# Tuning a minibinder against a nucleotidyltransferase domain

Our starting design is an 88-residue minibinder that lays its second helix across a helical face of the target, a polymerase beta nucleotidyltransferase domain-containing protein from the Bacteroidota/Chlorobiota group.

Target: MEFGLSNETIQSIRAVFSQYKHIGKVWLFGSRAKGNFHSGSDIDLAIKSEQITASELLQIQVDLEELELLYKIDLVLYHTIKEPALREHIDRVGILFYPL

Starting binder: EEYEISEELEEAIEKMKGRRPYVDAVVERLNDDTYVEIIREGDELMQRVTSEEGEVSEEDVRRIDRLLVLRLKRELRRLEREEEEEEQ

Structure prediction before any mutation:
Amino acid sequence: MEFGLSNETIQSIRAVFSQYKHIGKVWLFGSRAKGNFHSGSDIDLAIKSEQITASELLQIQVDLEELELLYKIDLVLYHTIKEPALREHIDRVGILFYPL
Amino acid sequence: EEYEISEELEEAIEKMKGRRPYVDAVVERLNDDTYVEIIREGDELMQRVTSEEGEVSEEDVRRIDRLLVLRLKRELRRLEREEEEEEQ
């Protein structure tokens, strides 16, 4: 178990990402990356690849919701983030989530 | 700009009606540049997508519809668990 998540949960999320050849690396951030999470905390993930389109992001979000997990998954494209504090947070605390 | 919603999405919205906070308009921000609203136009519900990147494809409209269905279903499951716990 890592980040307060079962191995089954982690692998199901990674399996979704594996379907997208251009996704590159996906980084965990937020409370689960900092270690100050609770059991119901969101799963915050950032895609740093510049090759994922807005349409592909929508499809990835659909695929993740189809897993029917109990967690809210916040998925962002790093390069579209307009808030500098969020980008700096991801840079500082981000932990490689995919591929692994 | 405005698109018909699926029967599945309409059904999901109806199931949220009368439960913790219900609104006639559902607003969901998809990213910094794009958000979607569920609006009432006469007797019908429609989705209105606003994007700084311009026109939204019909395929993306279907993806947004599906995403909203799934997110509402997740919220419904959460609410049902809370109601069961309160009855104990």

That helix runs from target S55, over the greasy L58 and V62, past the acidic E65 and E66, to a loop around target L70. Off to one side, the binder's D32, D33 and E52 meet target K82. Residues below are the binder's unless labelled as the target's.

All structures and binding effects here are model predictions, and experiments might disagree.

## 1. R66I + L67V

R66 forms a salt bridge with target E66, and L67 rests on target Q61 and V62. If the binder takes on R66I + L67V, its predicted engagement is largely preserved. V67 keeps the same partners, while I66 and R63 settle against target V62. The added packing may offset the lost bridge. The working design stays unchanged.

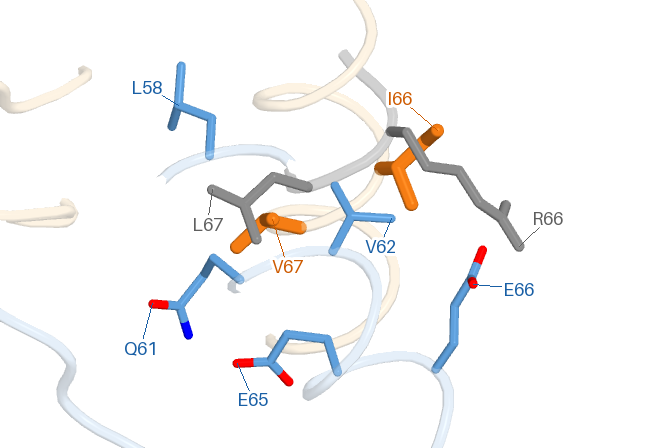
R66I + L67V near target Q61, V62 and E66, with old side chains gray, new ones orange and target residues blue. The close-ups each come from a single predicted structure, whose polar contacts are dashed; the description keeps to bonds found in a majority of the models.

## 2. L30I + N31D + D32E

L30 grazes target L58 and Q61, N31 has no steady partner, and D32 lies against target K82, hydrogen bonding to its backbone. Here L30I + N31D + D32E raises predicted binding, and this becomes the working design.

The backbone of I30 hydrogen bonds to target Q61, D31 brushes target A54 and L57, and E32 lies on target T80 and I81. R71 also trades its salt bridge with target E65 for a hydrogen bond to target Q61. The strand and loop probably sit more snugly, though no single mutation can claim the gain.

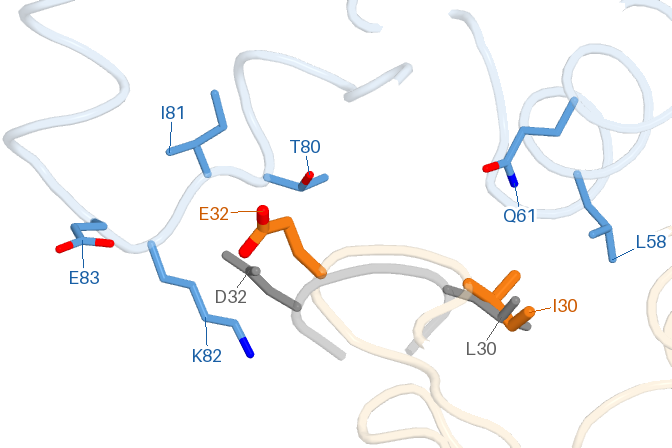
L30I and D32E with target Q61, T80, I81 and K82.

## 3. R63P + R66K

R63 lies across target L58 and Q59, hydrogen bonding to the latter, while R66 pairs with target E66. With R63P + R66K, the modelled association deteriorates sharply, and the variant is dropped. No reliable bound arrangement emerges. Proline is the natural suspect, since it cannot donate the backbone hydrogen bond a helix needs, but lysine's effect is not isolated.

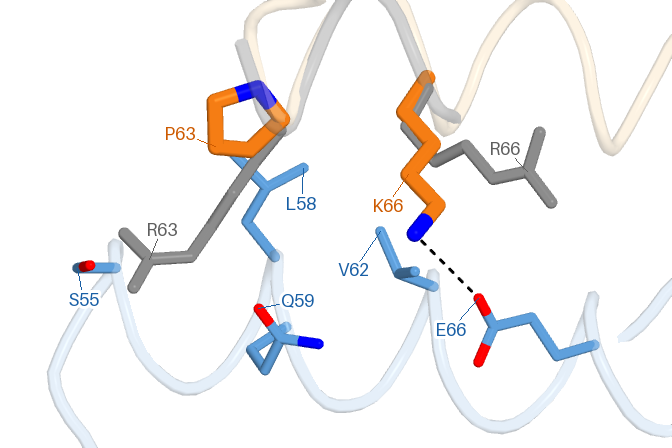
R63P + R66K near target L58, Q59 and E66.

## 4. D31A + L70M

D31 only skims target A54 and L57, and L70 sits against target E65 and E66. If the binder adopts D31A + L70M, its engagement is predicted to be severely impaired, so neither is kept.

A31 has no steady contact, and M70 reaches target E65 and E68. E32 leaves target T80, D33 loses target K82, R77 leaves target E68, and R71 pairs with target E65 again. Such scattered changes suggest that the binder has shifted, and either mutation could be responsible.

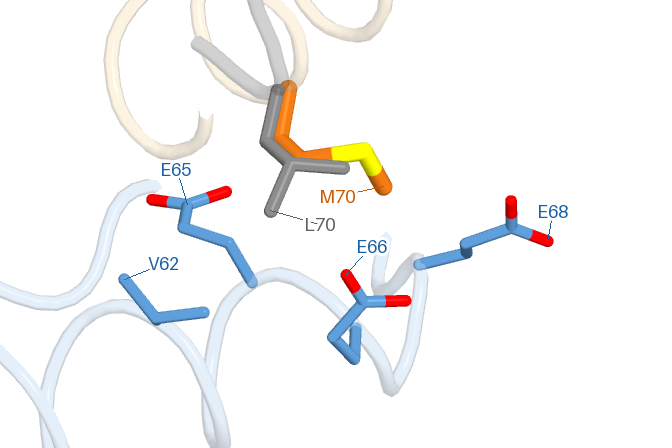
L70M among target V62, E65, E66 and E68.

## 5. E32Q + R74D

E32 rests on target T80 and I81. R74 forms a salt bridge with target E65 and leans on target K72. Here E32Q + R74D lowers computed binding, and the working design stands.

Q32 retains only target I81, and D74 puts a negative charge beside target E65. Repulsion is a likely cause, and it may also explain why R77 and R81 lose their hold on target E68 and L70.

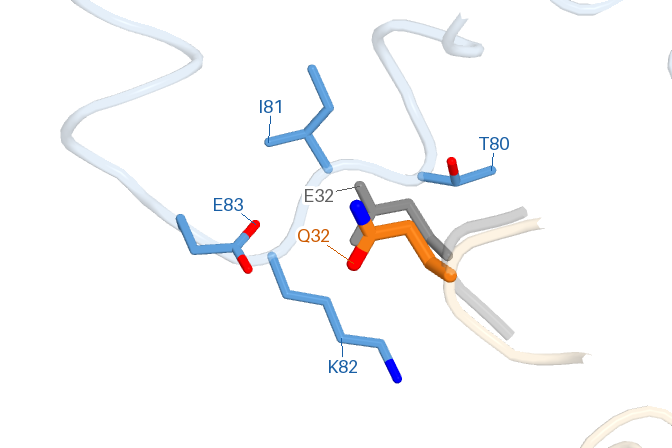
E32Q near target T80, I81 and K82.

## 6. D60N + R63S

D60 hydrogen bonds to target S55 and touches target L58, while R63 spans target L58 and Q59. With D60N + R63S, the predicted association seems to hold, though without a gain to carry forward. N60 keeps the hydrogen bond, and both new residues touch target L58. Apparently neither original charge is essential, nor is the bond to target Q59.

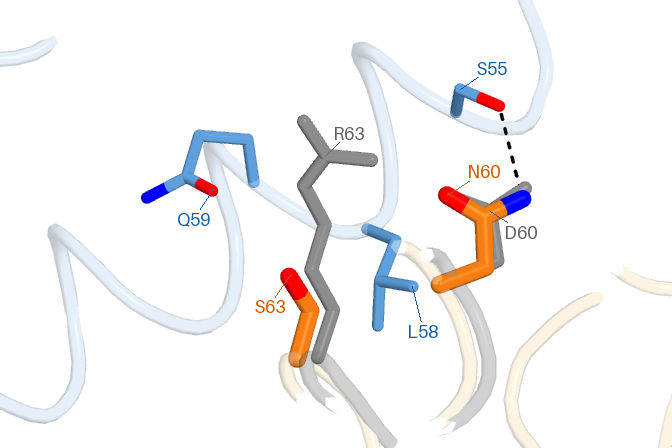
D60N + R63S beside target S55, L58 and Q59.

## 7. E32L + R81Q

E32 contacts target T80 and I81, and R81 lies on target L70. If the binder takes on E32L + R81Q, its modelled engagement is roughly preserved, and we keep the working design.

L32 finds no steady partner and Q81 scarcely reaches target L70. I30's hydrogen bond and the bridges to target K82 disappear. New contacts may compensate: E41 pairs with target K72, and V49 and E52 meet target A54.

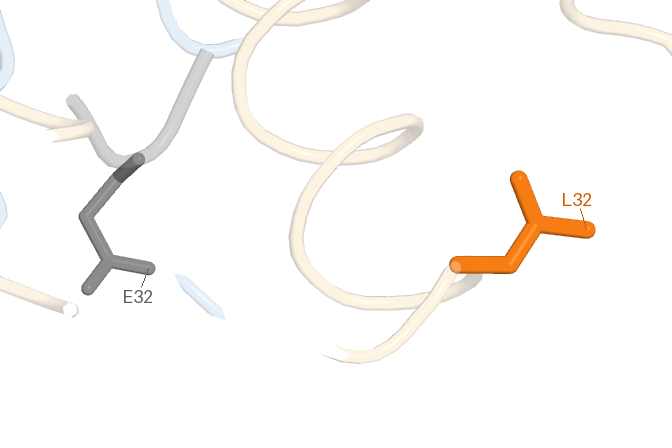
E32L, with the old binder laid onto the new pose and no target residue close enough to draw.

## 8. E32R + R63K

Again E32 starts on target T80 and I81, and R63 on target L58 and Q59. Here E32R + R63K keeps predicted binding steady and is not adopted.

R32 touches target V76 and I81 and forms a salt bridge with target E83. K63 keeps arginine's packing but hydrogen bonds to target S55. With both target K82 and E83 nearby, this loop seems able to use either charge.

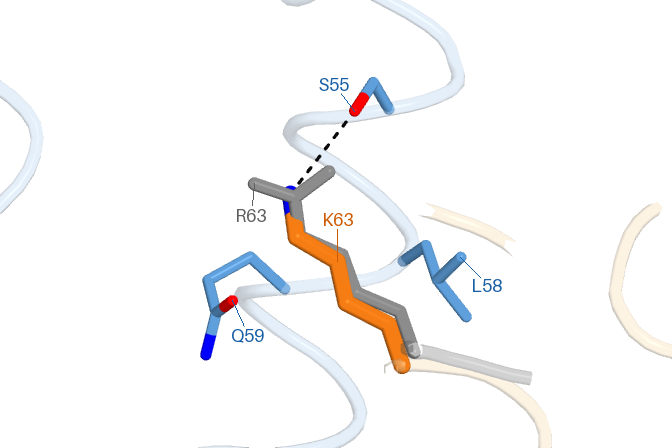
R63K with target S55, L58 and Q59.

## 9. R66N + L67F + R74Q

R66 and R74 pair with target E66 and E65, and L67 covers target Q61 and V62. With R66N + L67F + R74Q, the computed association deteriorates badly, and the variant is discarded. Its position on the target is too uncertain to read contacts from. Neutralizing both arginines while adding a bulky central ring could cost both attraction and fit.

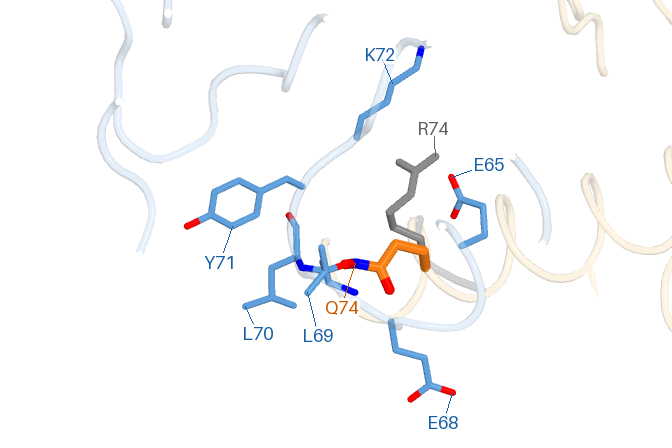
R74Q near target E65, Y71 and K72.

## 10. D60N + I64W + L70A

D60 meets target S55 and L58, I64 rests on target L58, and L70 on target E65 and E66. If the binder takes on D60N + I64W + L70A, its engagement is expected to be heavily impaired. The working design remains.

N60 still bonds to target S55 and W64 still touches target L58, but A70 keeps only target E65, and I30 and E32 lose their contacts. Since D60N was tolerated in variant 6, the oversized tryptophan or undersized alanine is the likelier cause.

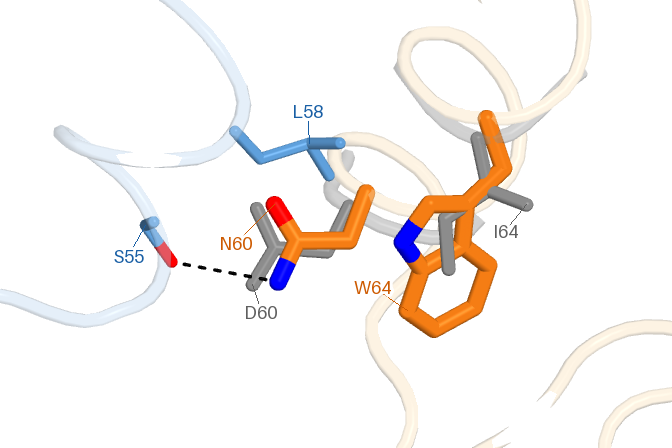
D60N and I64W beside target S55 and L58.

## 11. R19Y + Q47M + I64L

R19 and Q47 make no lasting target contact, and I64 sits on target L58. Here R19Y + Q47M + I64L leaves predicted binding about level, so nothing is carried forward.

Y19 and M47 remain unengaged, and the similarly sized L64 keeps target L58. R71 switches from target Q61 to E65, while R77 and R81 let go, at little apparent cost.

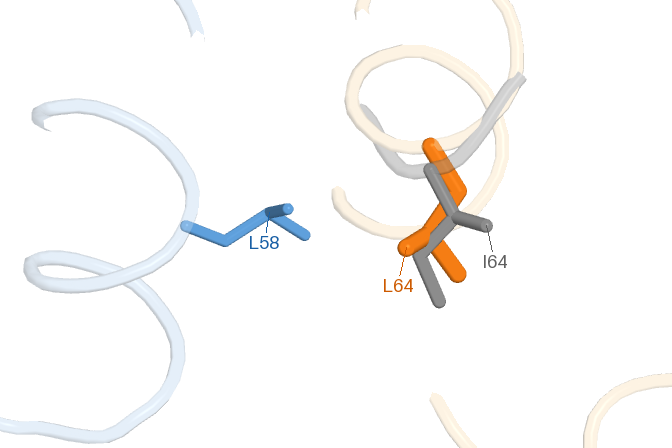
I64L against target L58.

## 12. E10N + R63L

E10, in the first helix, has no steady target contact. R63 covers target L58 and Q59 and hydrogen bonds to the latter. With E10N + R63L, the predicted association improves, giving a new working design.

L63 keeps both packing partners without the hydrogen bond, and D60 no longer packs against target S55, though it still bonds to it. Leucine favors helices and plausibly covers the greasy target L58 better than a charged side chain does. N10 touches nothing on the target, but an indirect contribution remains possible.

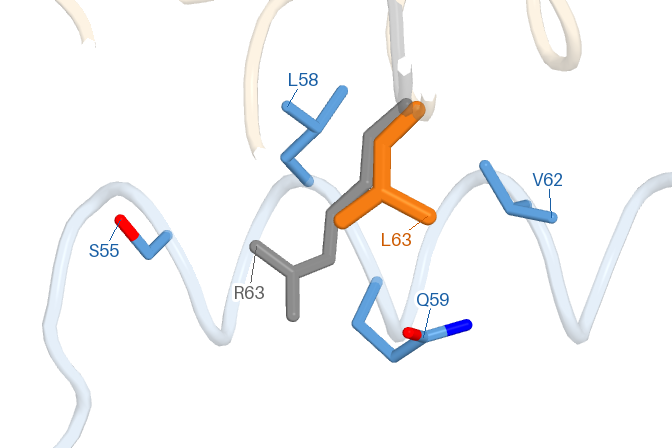
R63L with target S55, L58, Q59 and V62.

## 13. D60H + L67M + R78E

D60 bonds to target S55 and touches target L58, L67 covers target Q61 and V62, and R78 grazes target L70. If the binder takes on D60H + L67M + R78E, its modelled engagement is greatly impaired, and we set it aside.

H60 touches target S55 without the hydrogen bond, M67 moves to target L58, and E78 still only grazes target L70. Both I30 and R71 lose their bonds to target Q61. The center of the interface seems to have slipped, perhaps helped by adding an acid near an already acidic surface.

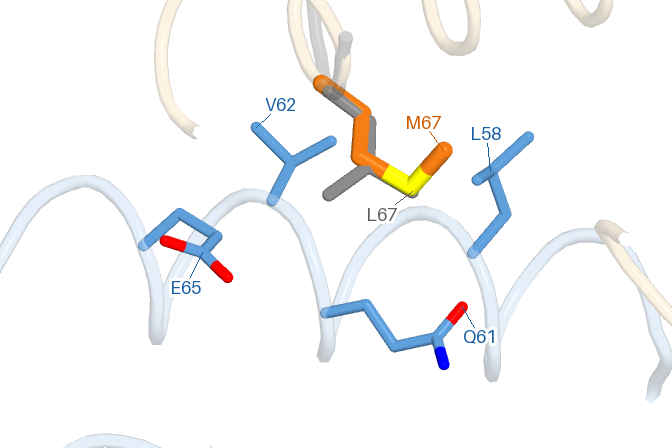
L67M among target L58, Q61, V62 and E65.

## 14. P21A + R71I

P21 sits in a loop with no steady target partner, and R71 hydrogen bonds to target Q61. Here P21A + R71I lowers predicted binding and is not kept.

I71 lies against target E65, but its side chain can offer neither a hydrogen bond nor a complementary charge. That probably explains the loss, although A21, still out of contact, might also loosen its loop.

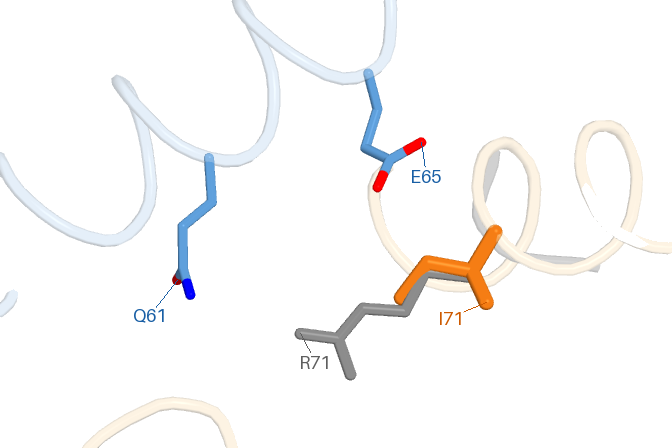
R71I beside target Q61 and E65.

## 15. E44R + E58D + V69A

None of E44, E58 or V69 touches the target consistently. With E44R + E58D + V69A, the computed association seems to hold, and the working design is unchanged. The replacements also stay out of contact, which likely explains why even a charge reversal matters little.

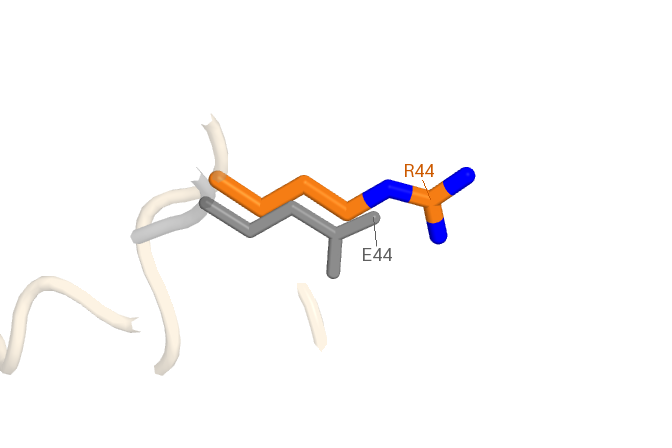
E44R, with no target residue close enough to draw.

## 16. E11R + I64L

E11 has no steady target contact, and I64 rests on target L58. If the binder takes on E11R + I64L, its predicted engagement is strongly impaired, so the variant is dropped.

R11 stays unengaged, L64 keeps target L58, and R71 swings from target Q61 to E65. Variant 11 tolerated the same leucine and the same swing, so the contacts do not explain this result. E11R or the newer neighbor L63 could be involved.

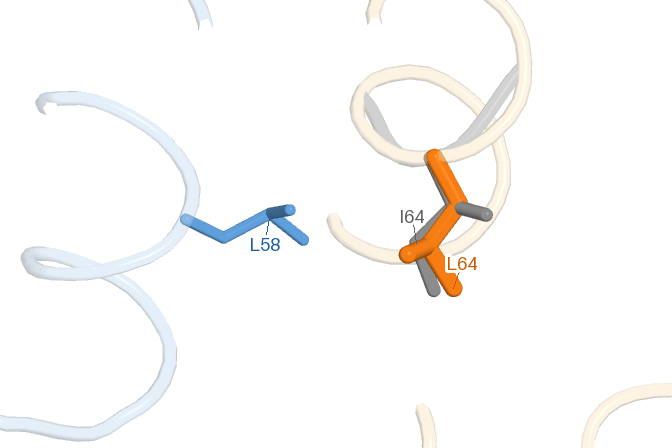
I64L next to target L58.

## What this target wants

The best design combines L30I + N31D + D32E with E10N + R63L. It is predicted to bind far better than the start, with a confidently modelled interface.

Final binder: EEYEISEELNEAIEKMKGRRPYVDAVVERIDEDTYVEIIREGDELMQRVTSEEGEVSEEDVRLIDRLLVLRLKRELRRLEREEEEEEQ

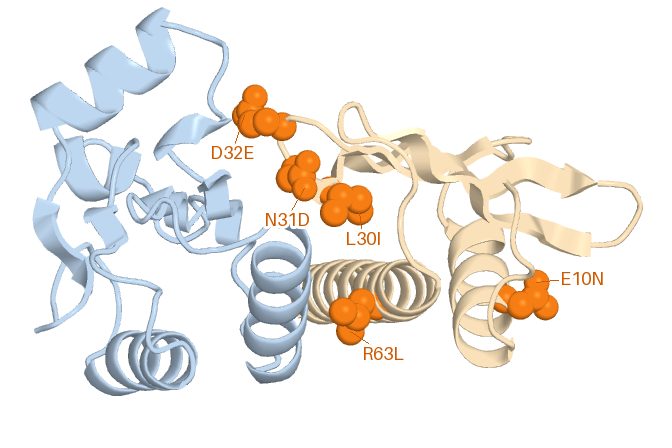
The final complex, with the target pale blue, the binder pale orange and side chains that differ from the start as orange spheres.

The predictions favor medium-sized aliphatic side chains along the second helix: L63 and I64 over target L58, L67 on target Q61 and V62, and L70 against target E65 and E66. Position 60 suits a small hydrogen-bonding partner for target S55.

Around that core, they favor R74 opposite target E65, and R71 and the I30 backbone bonding to target Q61. R66 pairs with target E66, though a hydrophobic substitute can be tolerated. D33 and E52 complement target K82, while position 32 accepts varied chemistry.

The modelled losses, all from combined mutations, caution against proline in the binding helix, aromatic bulk at 64 or 67, replacing L70, an acid at 74 and a nonpolar side chain at 71. Even mutations away from the interface deserve checking in each new background.